Antibody Fv design against human Pyrin domain-containing protein 1

The binder covers a surface of Pyrin domain-containing protein 1 made of a long loop and the helices beside it. The loop offers exposed backbone and a mix of charged and hydrophobic side chains, while the helices present acidic residues next to a small nonpolar patch.

Target sequence: MGTKREAILKVLENLTPEELKKFKMKLGTVPLREGFERIPRGALGQLDIVDLTDKLVASYYEDYAAELVVAVLRDMRMLEEAARLQRAA

Starting design: VH: EVQLVQSGAEVKKPGSSVKVSCKASGGIFRNYAYSWVRQAPGQGLEWMGGIILLFGIANYAQKFQGRVTITADESTSTAYMELSSLRSEDTAVYYCAREPVVEFLVDTYDHSWGQGTLVTVSS VL: NFMLTQPHSVSESPGKTVTISCTRSSGSIGDYYVYWYQQRPGSAPTTVIYRNTERQSGVPDRFSGSIDSSSNSASLTISGLKTEDEADYYCQSVGSSKSGSVFGGGTKLTVL

A model of the two together, with the target as the first chain:
């Protein structure tokens, strides 16, 4: 229970500060599925990893949040990290 | 292979209601989002609304708000669209469609359509 | 509340390439997924492109979808045109719970 939340947290914890900054930037432009709102850029900027994970899950639910994280990681060319999260999800 | 089978054609009088069913086969029912789209004779496609059971979301086009209700019965793998206060302008073919809610919840992504249900509203 | 504008009709010869545009009137085309559907007369629509650029299973790779942020539009490109490609084509842009989903007006493709 909460296993997708923990998988998201683990992947995000392993990002360097530079990678995290790029992740937040890319998250602001990834296309969304029907029914969801974009997290405003101002709401992302100061979130640490735990708060970012919680914000993603609260905004997009565990399953879709995991898909969004995978999509952003692929856009960043971080394919091994994306594959690891997809397997855990 | 994913199949959506809709209920048969209906002839309705103005002021009545219609409820169209869409039975899904293949995959886990709640892992899909279900949409309803209609097409009046000689016209284009018009989105009516949709439902995502996994997230508890039901959305409707503003044009139909108050007249349309979209529901689903997970135990029978069936989505429903009910349109009330029917008018002659509601004469159309009504389609259901579905796609996976999350791509990796399914083995093969497939965005598929039902065969359509003709609803004729005439006095 | 936004509109998607498609050309009313396009035509091209077999073997050539055609591009069908889908221009969003307000808001960014890149914020939400775009889908493309094919509909032959008397038939239900079938999905050609989902989620901006992904080909539905069984759709030939001569069909491709793209997004152009500078023109705020999506495009369906069909290369190596065949007579069986003659159909109506619709784009759809999905949206938030408040904006809903919108179809373009449709484009009739004729293969001469």
């Amino acid at each position: 229970m909460g296993t997708k939340r923990e998988a998201i947290l683990k992947v995000l914890e392993n990002l360097t500060p530079e990678e995290l900054k790029k992740f937040k930037m890319k998250l602001g432009t990834v296309p969304l599925r029907e029914g969801f709102e974009r997290i405003p850029r101002g709401a992302l900027g100061q979130l640490d990893i735990v708060d970012l994970t919680d914000k993603l899950v609260a905004s997009y639910y565990e399953d879709y949040a995991a898909e969004l994280v995978v999509a952003v990681l692929r856009d960043m060319r971080m394919l091994e990290e994306a594959a690891r999260l997809q397997r855990a999800a | 292979e994913v199949q959506l089978v809709q209920s048969g054609a209906e002839v309705k009088k103005p002021g009545s209601s219609v409820k169209v069913s869409c039975k899904a086969s293949g995959g886990i029912f709640r892992n899909y989002a279900y949409s309803w789209v209609r097409q009046a004779p000689g016209q284009g496609l018009e989105w009516m609304g949709g439902i995502i059971l996994l997230f508890g979301i039901a959305n409707y086009a503003q044009k139909f708000q108050g007249r349309v209700t979209i529901t689903a019965d997970e135990s029978t793998s069936t989505a429903y669209m009910e349109l009330s206060s029917l008018r002659s302008e509601d004469t159309a073919v009504y389609y259901c469609a579905r796609e996976p809610v999350v791509e990796f919840l399914v083995d093969t992504y497939d965005h598929s359509w039902g065969q359509g249900t003709l609803v004729t509203v005439s006095s | 509340n936004f509109m998607l504008t498609q050309p009313h009709s396009v035509s091209e010869s077999p073997g050539k390439t055609v591009t069908i545009s889908c221009t969003r009137s307000s808001g960014s085309i890149g914020d939400y997924y775009v889908y493309w559907y094919q509909q032959r007369p008397g038939s239900a629509p079938t999905t050609v492109i989902y989620r901006n650029t992904e080909r539905q299973s069984g759709v030939p790779d001569r069909f491709s979808g793209s997004i152009d942020s500078s023109s705020n539009s999506a495009s369906l490109t069909i290369s190596g045109l065949k007579t069986e490609d003659e159909a109506d084509y619709y784009c759809q842009s999905v949206g938030s719970s408040k904006s809903g989903s919108v179809f373009g007006g449709g484009t009739k493709l004729t293969v001469l």

Nothing here is measured in a lab: both the structures and the effect of each change are computed predictions. Numbering is sequential along each chain. Binder residues carry VH or VL, and residues without a chain label belong to the target.

In the starting design, CDR-L1 and CDR-L3 lie along the target loop from Pro31 to Arg38, while CDR-H3 reaches the helical face around Tyr64 and Glu67. Each trial is built on and compared with the reference, the best design so far.

1. With VH I57Y, VH E103R and VL Y33V in place, predicted binding falls sharply. In the reference, VH Ile57 rests against Phe36, and VH Glu103 hydrogen bonds through its backbone to Glu67 despite their like charges. VL Tyr33 covers Pro31, Leu32 and Arg33. The variant cannot be placed reliably on the target, so its contacts are unknown. Valine may be too small to cover the loop, but no single change can be blamed. The starting design remains the reference.

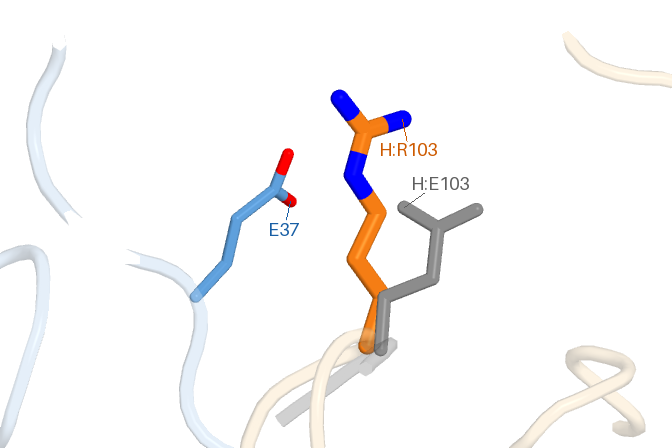
VH E103R near target Glu37, with the old binder laid onto the new pose, the old side chain in gray, the new one in orange and the target in blue. Throughout, dashed lines are the polar contacts of just the one model drawn; the text counts only contacts that most of the models share.

2. The combination of VH I57K, VL Y33W and VL V94G is predicted to favor binding to the target. VH Lys57 keeps the contact with Phe36 and also reaches Tyr61. VL Trp33 lays a larger ring over Pro31, Leu32 and Arg33, preserving the backbone pairing with Leu32. VL Gly94 gives up most of the valine's contact with Glu34, which now hydrogen bonds to VH Asn59 and meets VL Tyr32, perhaps because it has more room. VL Ser97 gains contact with Gly35, while hydrogen bonds to Glu37 and Arg38 are lost. The credit cannot be divided, and all three changes pass into the new reference.

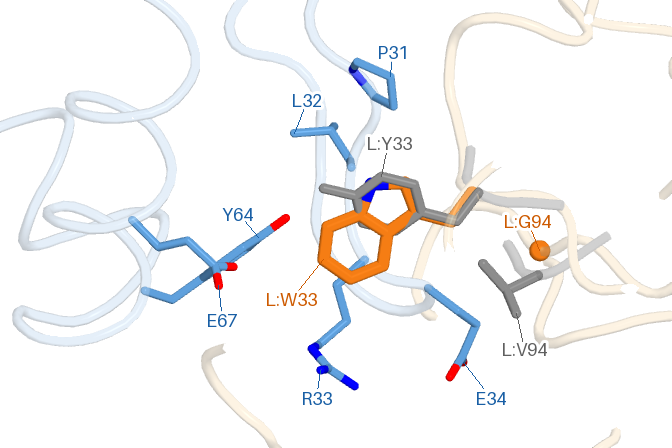
VL Y33W and VL V94G with target Pro31 to Glu34, Tyr64 and Glu67.

3. VH E103P with VL W33Y is expected to render the binder less potent. Proline removes the like charge beside Glu67 and still touches it, but has no amide hydrogen, and the backbone hydrogen bond disappears. VL Tyr33 meets the same residues as the tryptophan. Nearby, VH Val102 loses Asp63 and VH Phe104 loses Val70. A disturbed CDR-H3 backbone, the smaller VL ring or both could be responsible. Neither change is kept.

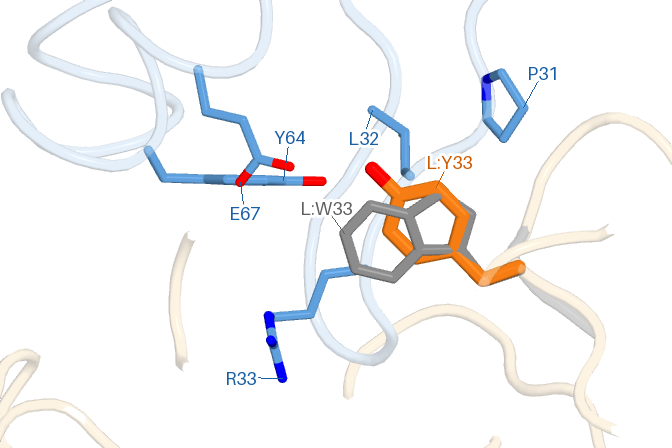
VL W33Y with target Pro31, Leu32, Arg33, Tyr64 and Glu67.

4. With VL G30D and VL R51N in place, modelled binding falls. VL Asp30, like the glycine before it, only grazes the loop. VL Arg51 forms a salt bridge with Glu67 while sitting near the positive Arg33, whereas VL Asn51 makes no lasting contact. The bridge may be worth more than the repulsion costs, though the paired changes leave this unproven. The reference stands.

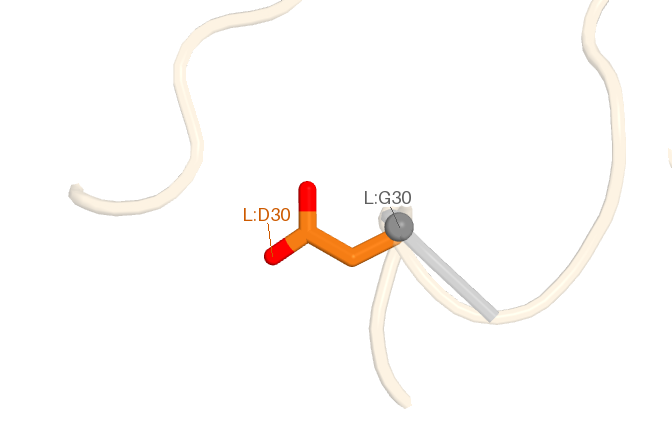
VL G30D, with no target residue near enough to draw.

5. VH P100E together with VL G95A strongly disfavors binding in the prediction. Both positions keep their backbone hydrogen bonds, VH Glu100 to Arg33 and VL Ala95 to Gly35. Elsewhere, some packing against Phe36 and Val70 is lost, while contacts with Asp63, Glu37 and Arg38 appear. These shifts do not explain so large a drop. Proline's rigidity or glycine's freedom may help shape the CDRs, and both residues stay in the reference.

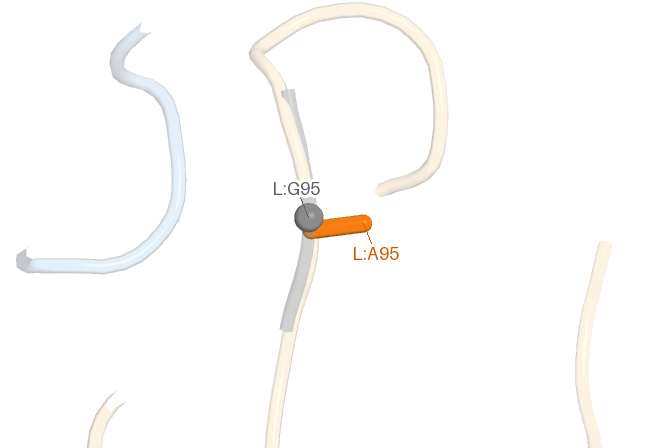
VL G95A, with no target residue within drawing distance.

6. VL K98S leaves the binder's predicted potency about the same. Neither lysine nor serine holds a contact with the target, which suggests that this charge matters little. VH Phe104 slips away from Val70 at no evident cost. The reference is unchanged.

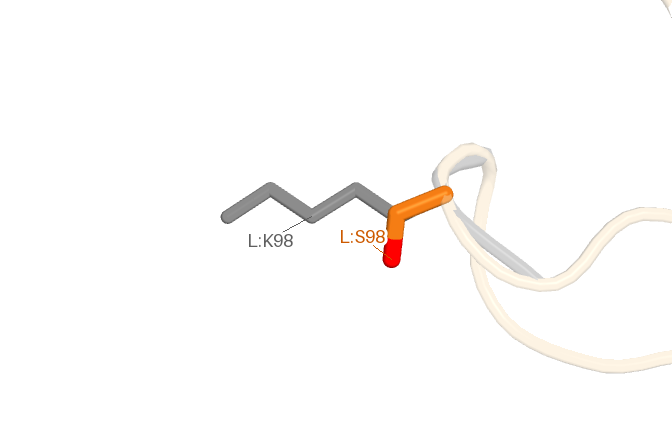
VL K98S, with no target residue close enough to show.

7. With VH V102F in place, computed binding falls steeply. Phenylalanine lies against Asp63, Tyr64 and Glu67 just as valine does, so its bulk wins no new partner. Meanwhile CDR-H2 loosens: VH Phe55 loses Tyr64, VH Lys57 loses Phe36, and VH Asn59 loses its hydrogen bond to Glu34. The likely reading is that the ring overfills a valine-sized space and pushes its neighbours off the target. Valine stays.

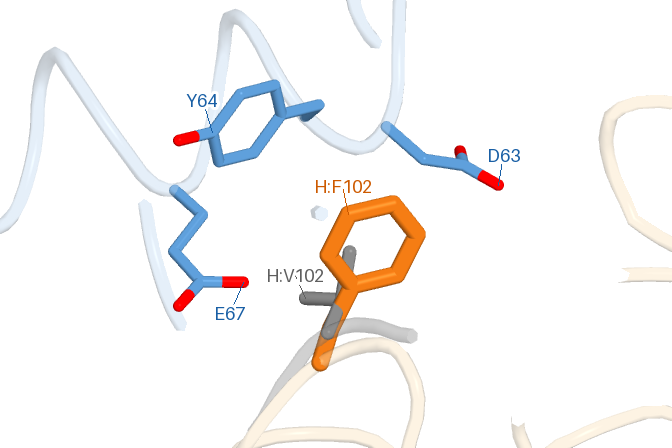
VH V102F with target Asp63, Tyr64 and Glu67.

8. VH L105K and VL S97R together have a roughly neutral influence on predicted binding. Where leucine only brushes Asp63, VH Lys105 forms a salt bridge with it, but also approaches the positive Lys4. VL Arg97 touches Gly35 as the serine does. VL Ser96 gains contact with Glu37, while some packing against Arg33, Phe36 and Tyr64 is lost. Gains and losses appear to cancel, and neither change is adopted.

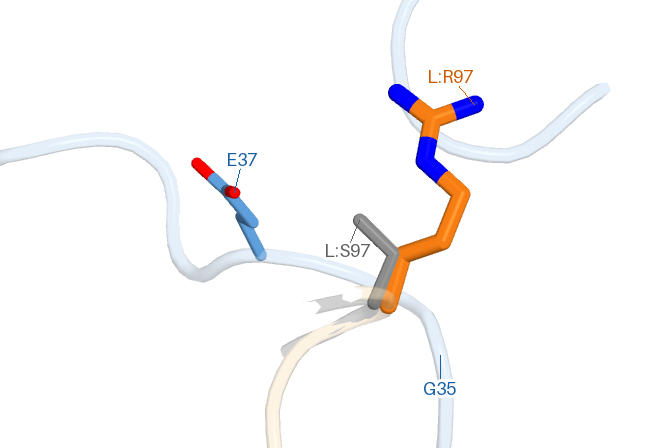
VL S97R with target Gly35 and Glu37.

9. VH F104N with VL Y32W probably renders the binder less potent, though the prediction is uncertain. VH Phe104 spreads across Ala66, Glu67, Val70, Gln86 and Ala89. Asparagine trades that packing for hydrogen bonds to the backbone of Gln86 and Ala89, plausibly a poor exchange on a partly nonpolar patch. VL Trp32 retains Leu32 and the hydrogen bond to the Phe36 backbone, but lacks the tyrosine's contacts with Arg33 and Glu34. Either change could be costly, and both are dropped.

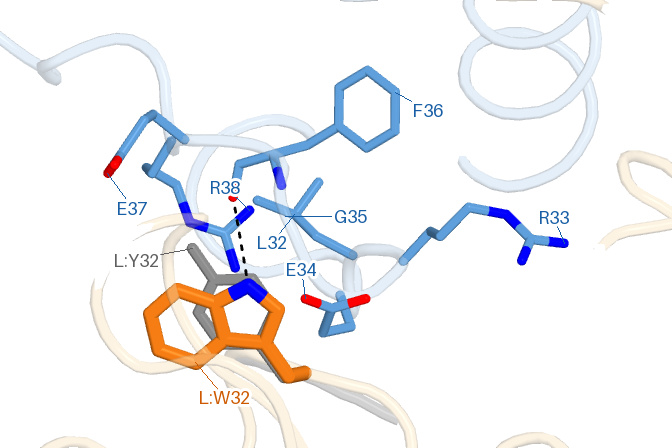
VL Y32W with the target loop from Leu32 to Arg38.

10. With VH L105K alone in place, predicted binding stays about level. The lysine again bridges to Asp63 and sits near Lys4, and the packing losses of trial 8 recur, including that of VH Val102 against Tyr64. Repulsion and lost packing seem to offset the salt bridge. The reference keeps its leucine.

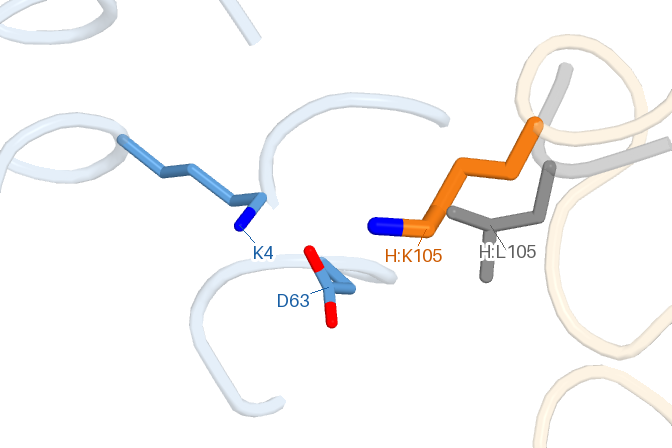
VH L105K with target Lys4 and Asp63.

11. VL D31Y combined with VL K98S is predicted to favor binding. VL Asp31 forms a salt bridge with Arg38. The tyrosine instead lies against Thr29 and Arg38, adds a hydrogen bond from its backbone to Arg38, and preserves the backbone pairing with Leu32. VH Lys57 also gains packing against Gly35. Since VL K98S alone is neutral in trial 6, the gain most likely comes from the tyrosine, whose ring may offer more than a charge pair at the edge of the site. Both changes enter the new reference.

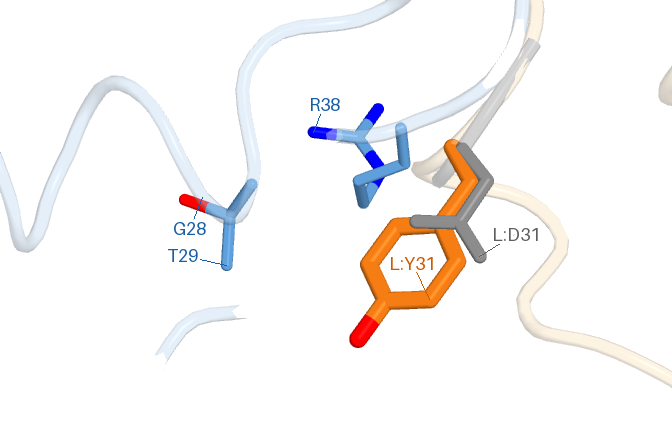
VL D31Y with target Gly28, Thr29 and Arg38.

12. VH V101Y with VL S97N is expected to make the binder far less potent. VH Tyr101 keeps the backbone hydrogen bond to Arg33, presses against Arg33, Phe36 and Tyr64, and bonds to the Tyr60 backbone. VL Asn97 meets Gly35 more fully than serine does. However, VH Trp47 loses Glu34, VH Phe55 loses Tyr64, and VH Lys57 loses its hydrogen bond to the Gly35 backbone. The tyrosine may act as a wedge, making its own contacts at the expense of established ones, although it is not tested alone. Neither change is kept.

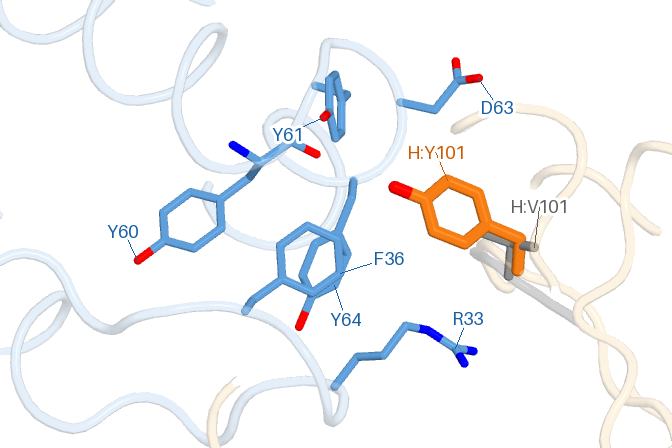
VH V101Y with target Arg33, Phe36, Tyr60, Tyr61, Asp63 and Tyr64.

13. With VL S96Y in place, modelled binding falls. Serine skims Gly35, Phe36 and Glu37, whereas tyrosine makes only faint contact with Glu37. VH Trp47 parts from Glu34, and VH Lys57 from Gly35. The ring finds no surface of its own and seems to shift how the target loop sits against VH. Serine stays.

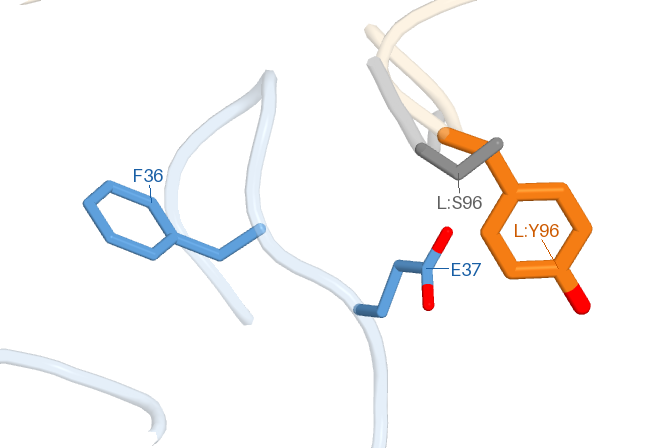
VL S96Y with target Phe36 and Glu37.

14. The set of VH K57L, VL S96H and VL S101R is computed to disfavor binding strongly. In the reference, VH Lys57 lies against Gly35 and Phe36 and hydrogen bonds to the Gly35 backbone, which a leucine side chain cannot do. The two serines sit lightly against the same loop, where larger residues might crowd it. The variant has no dependable modelled placement, so these explanations remain conjecture. The reference stands.

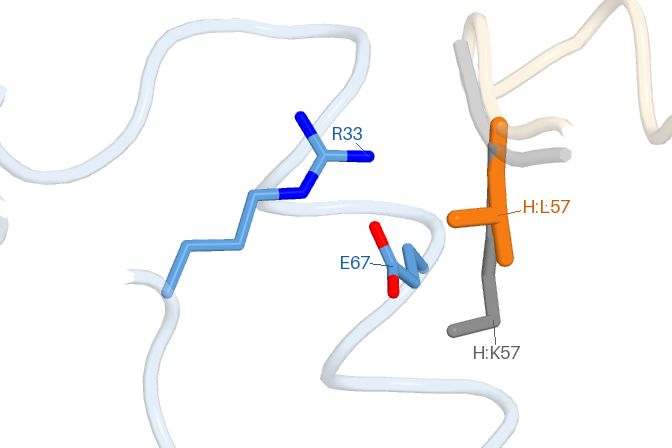
VH K57L with target Arg33 and Glu67, the old binder laid onto the new pose.

15. VH V101L, VH E103L and VL W33Y render the binder much less potent in the prediction. VH Leu103 removes the like charge at Glu67 and nestles against Ala66, Glu67 and Ala89. But VH Leu101 loses the backbone hydrogen bond to Arg33, and VL Tyr33 loses the backbone pairing with Leu32. VH contacts with Glu34, Gly35 and Tyr61 also go, while others form with Arg33, Asp63 and Glu67. The binder appears to shift at the expense of its hold on the loop, with no one change clearly responsible. All three are discarded.

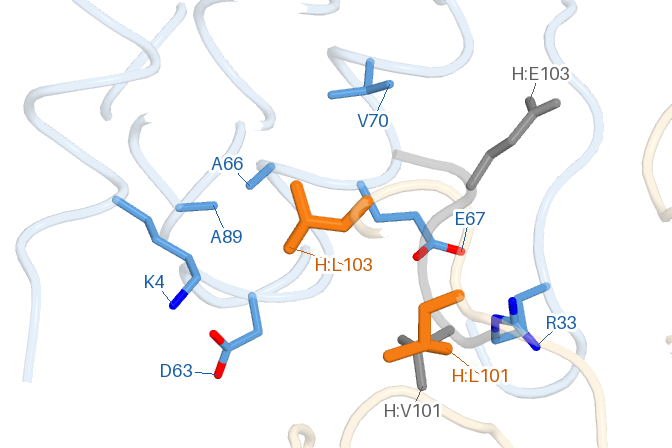
VH E103L and VH V101L with target Arg33, Asp63, Ala66, Glu67, Val70 and Ala89, the old binder laid onto the new pose.

16. With VL N52I in place, predicted binding rises. Asparagine hardly reaches Pro31, while isoleucine settles against it, and a nonpolar side chain is plausibly the better match for the proline ring. VL Trp33 also gains a hydrogen bond to the Pro31 backbone and contact with Tyr64, so part of the benefit may come from seating the tryptophan better. The change joins the reference.

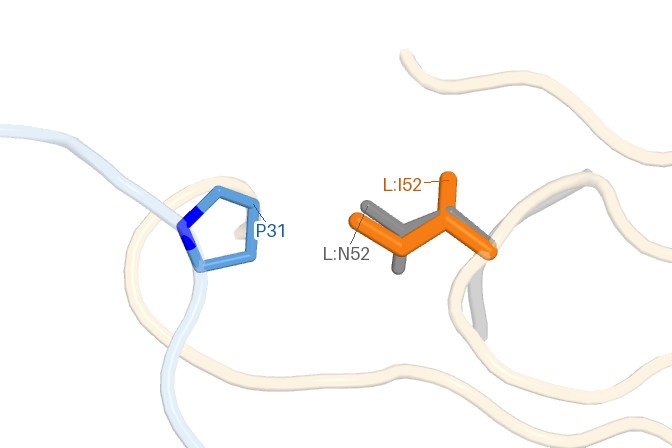
VL N52I with target Pro31.

The best design overall is that of trial 16, which is predicted to bind far better than the starting design and has a confidently modelled interface. It carries VH I57K and VL D31Y, Y33W, N52I, V94G and K98S.

Final design: VH: EVQLVQSGAEVKKPGSSVKVSCKASGGIFRNYAYSWVRQAPGQGLEWMGGIILLFGKANYAQKFQGRVTITADESTSTAYMELSSLRSEDTAVYYCAREPVVEFLVDTYDHSWGQGTLVTVSS VL: NFMLTQPHSVSESPGKTVTISCTRSSGSIGYYWVYWYQQRPGSAPTTVIYRITERQSGVPDRFSGSIDSSSNSASLTISGLKTEDEADYYCQSGGSSSSGSVFGGGTKLTVL

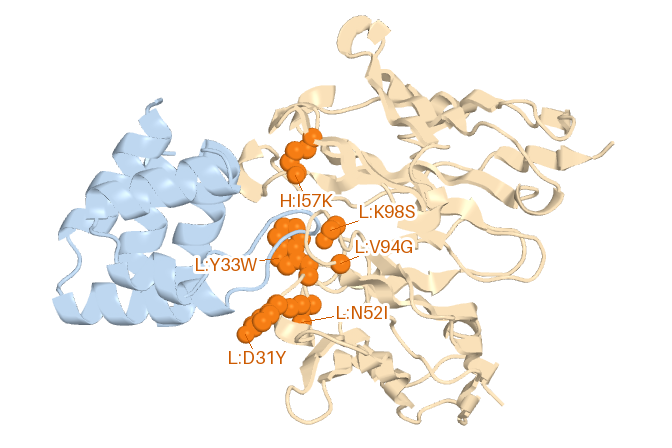
The whole final complex, with the target in pale blue, the binder in pale orange and the side chains that differ from the start as orange spheres.

The predictions favor a binder that grips the target loop through its backbone and covers it with aromatic and nonpolar side chains. VL Tyr31, VL Tyr32 and VL Trp33 supply the rings and bond to the backbone of Leu32 and Phe36, while VL Ile52 covers Pro31. Near Glu34 and Gly35, the favored designs have small residues at VL 94 to 96 and a long hydrogen bond donor at VH 57. On the helical face, they retain the aromatic VH Phe55 and VH Phe104, the compact VH Val102, and both the VH Glu103 backbone bond and the VL Arg51 salt bridge to Glu67.

The predictions disfavor large rings at VH 102 and VL 96. Less certainly, since these changes come in combination, they also disfavor extra bulk at VH 101 and replacing VH Pro100 or VL Gly95. A new salt bridge to Asp63 brings no predicted gain. Added packing is favored where it leaves the existing hold on the target loop intact.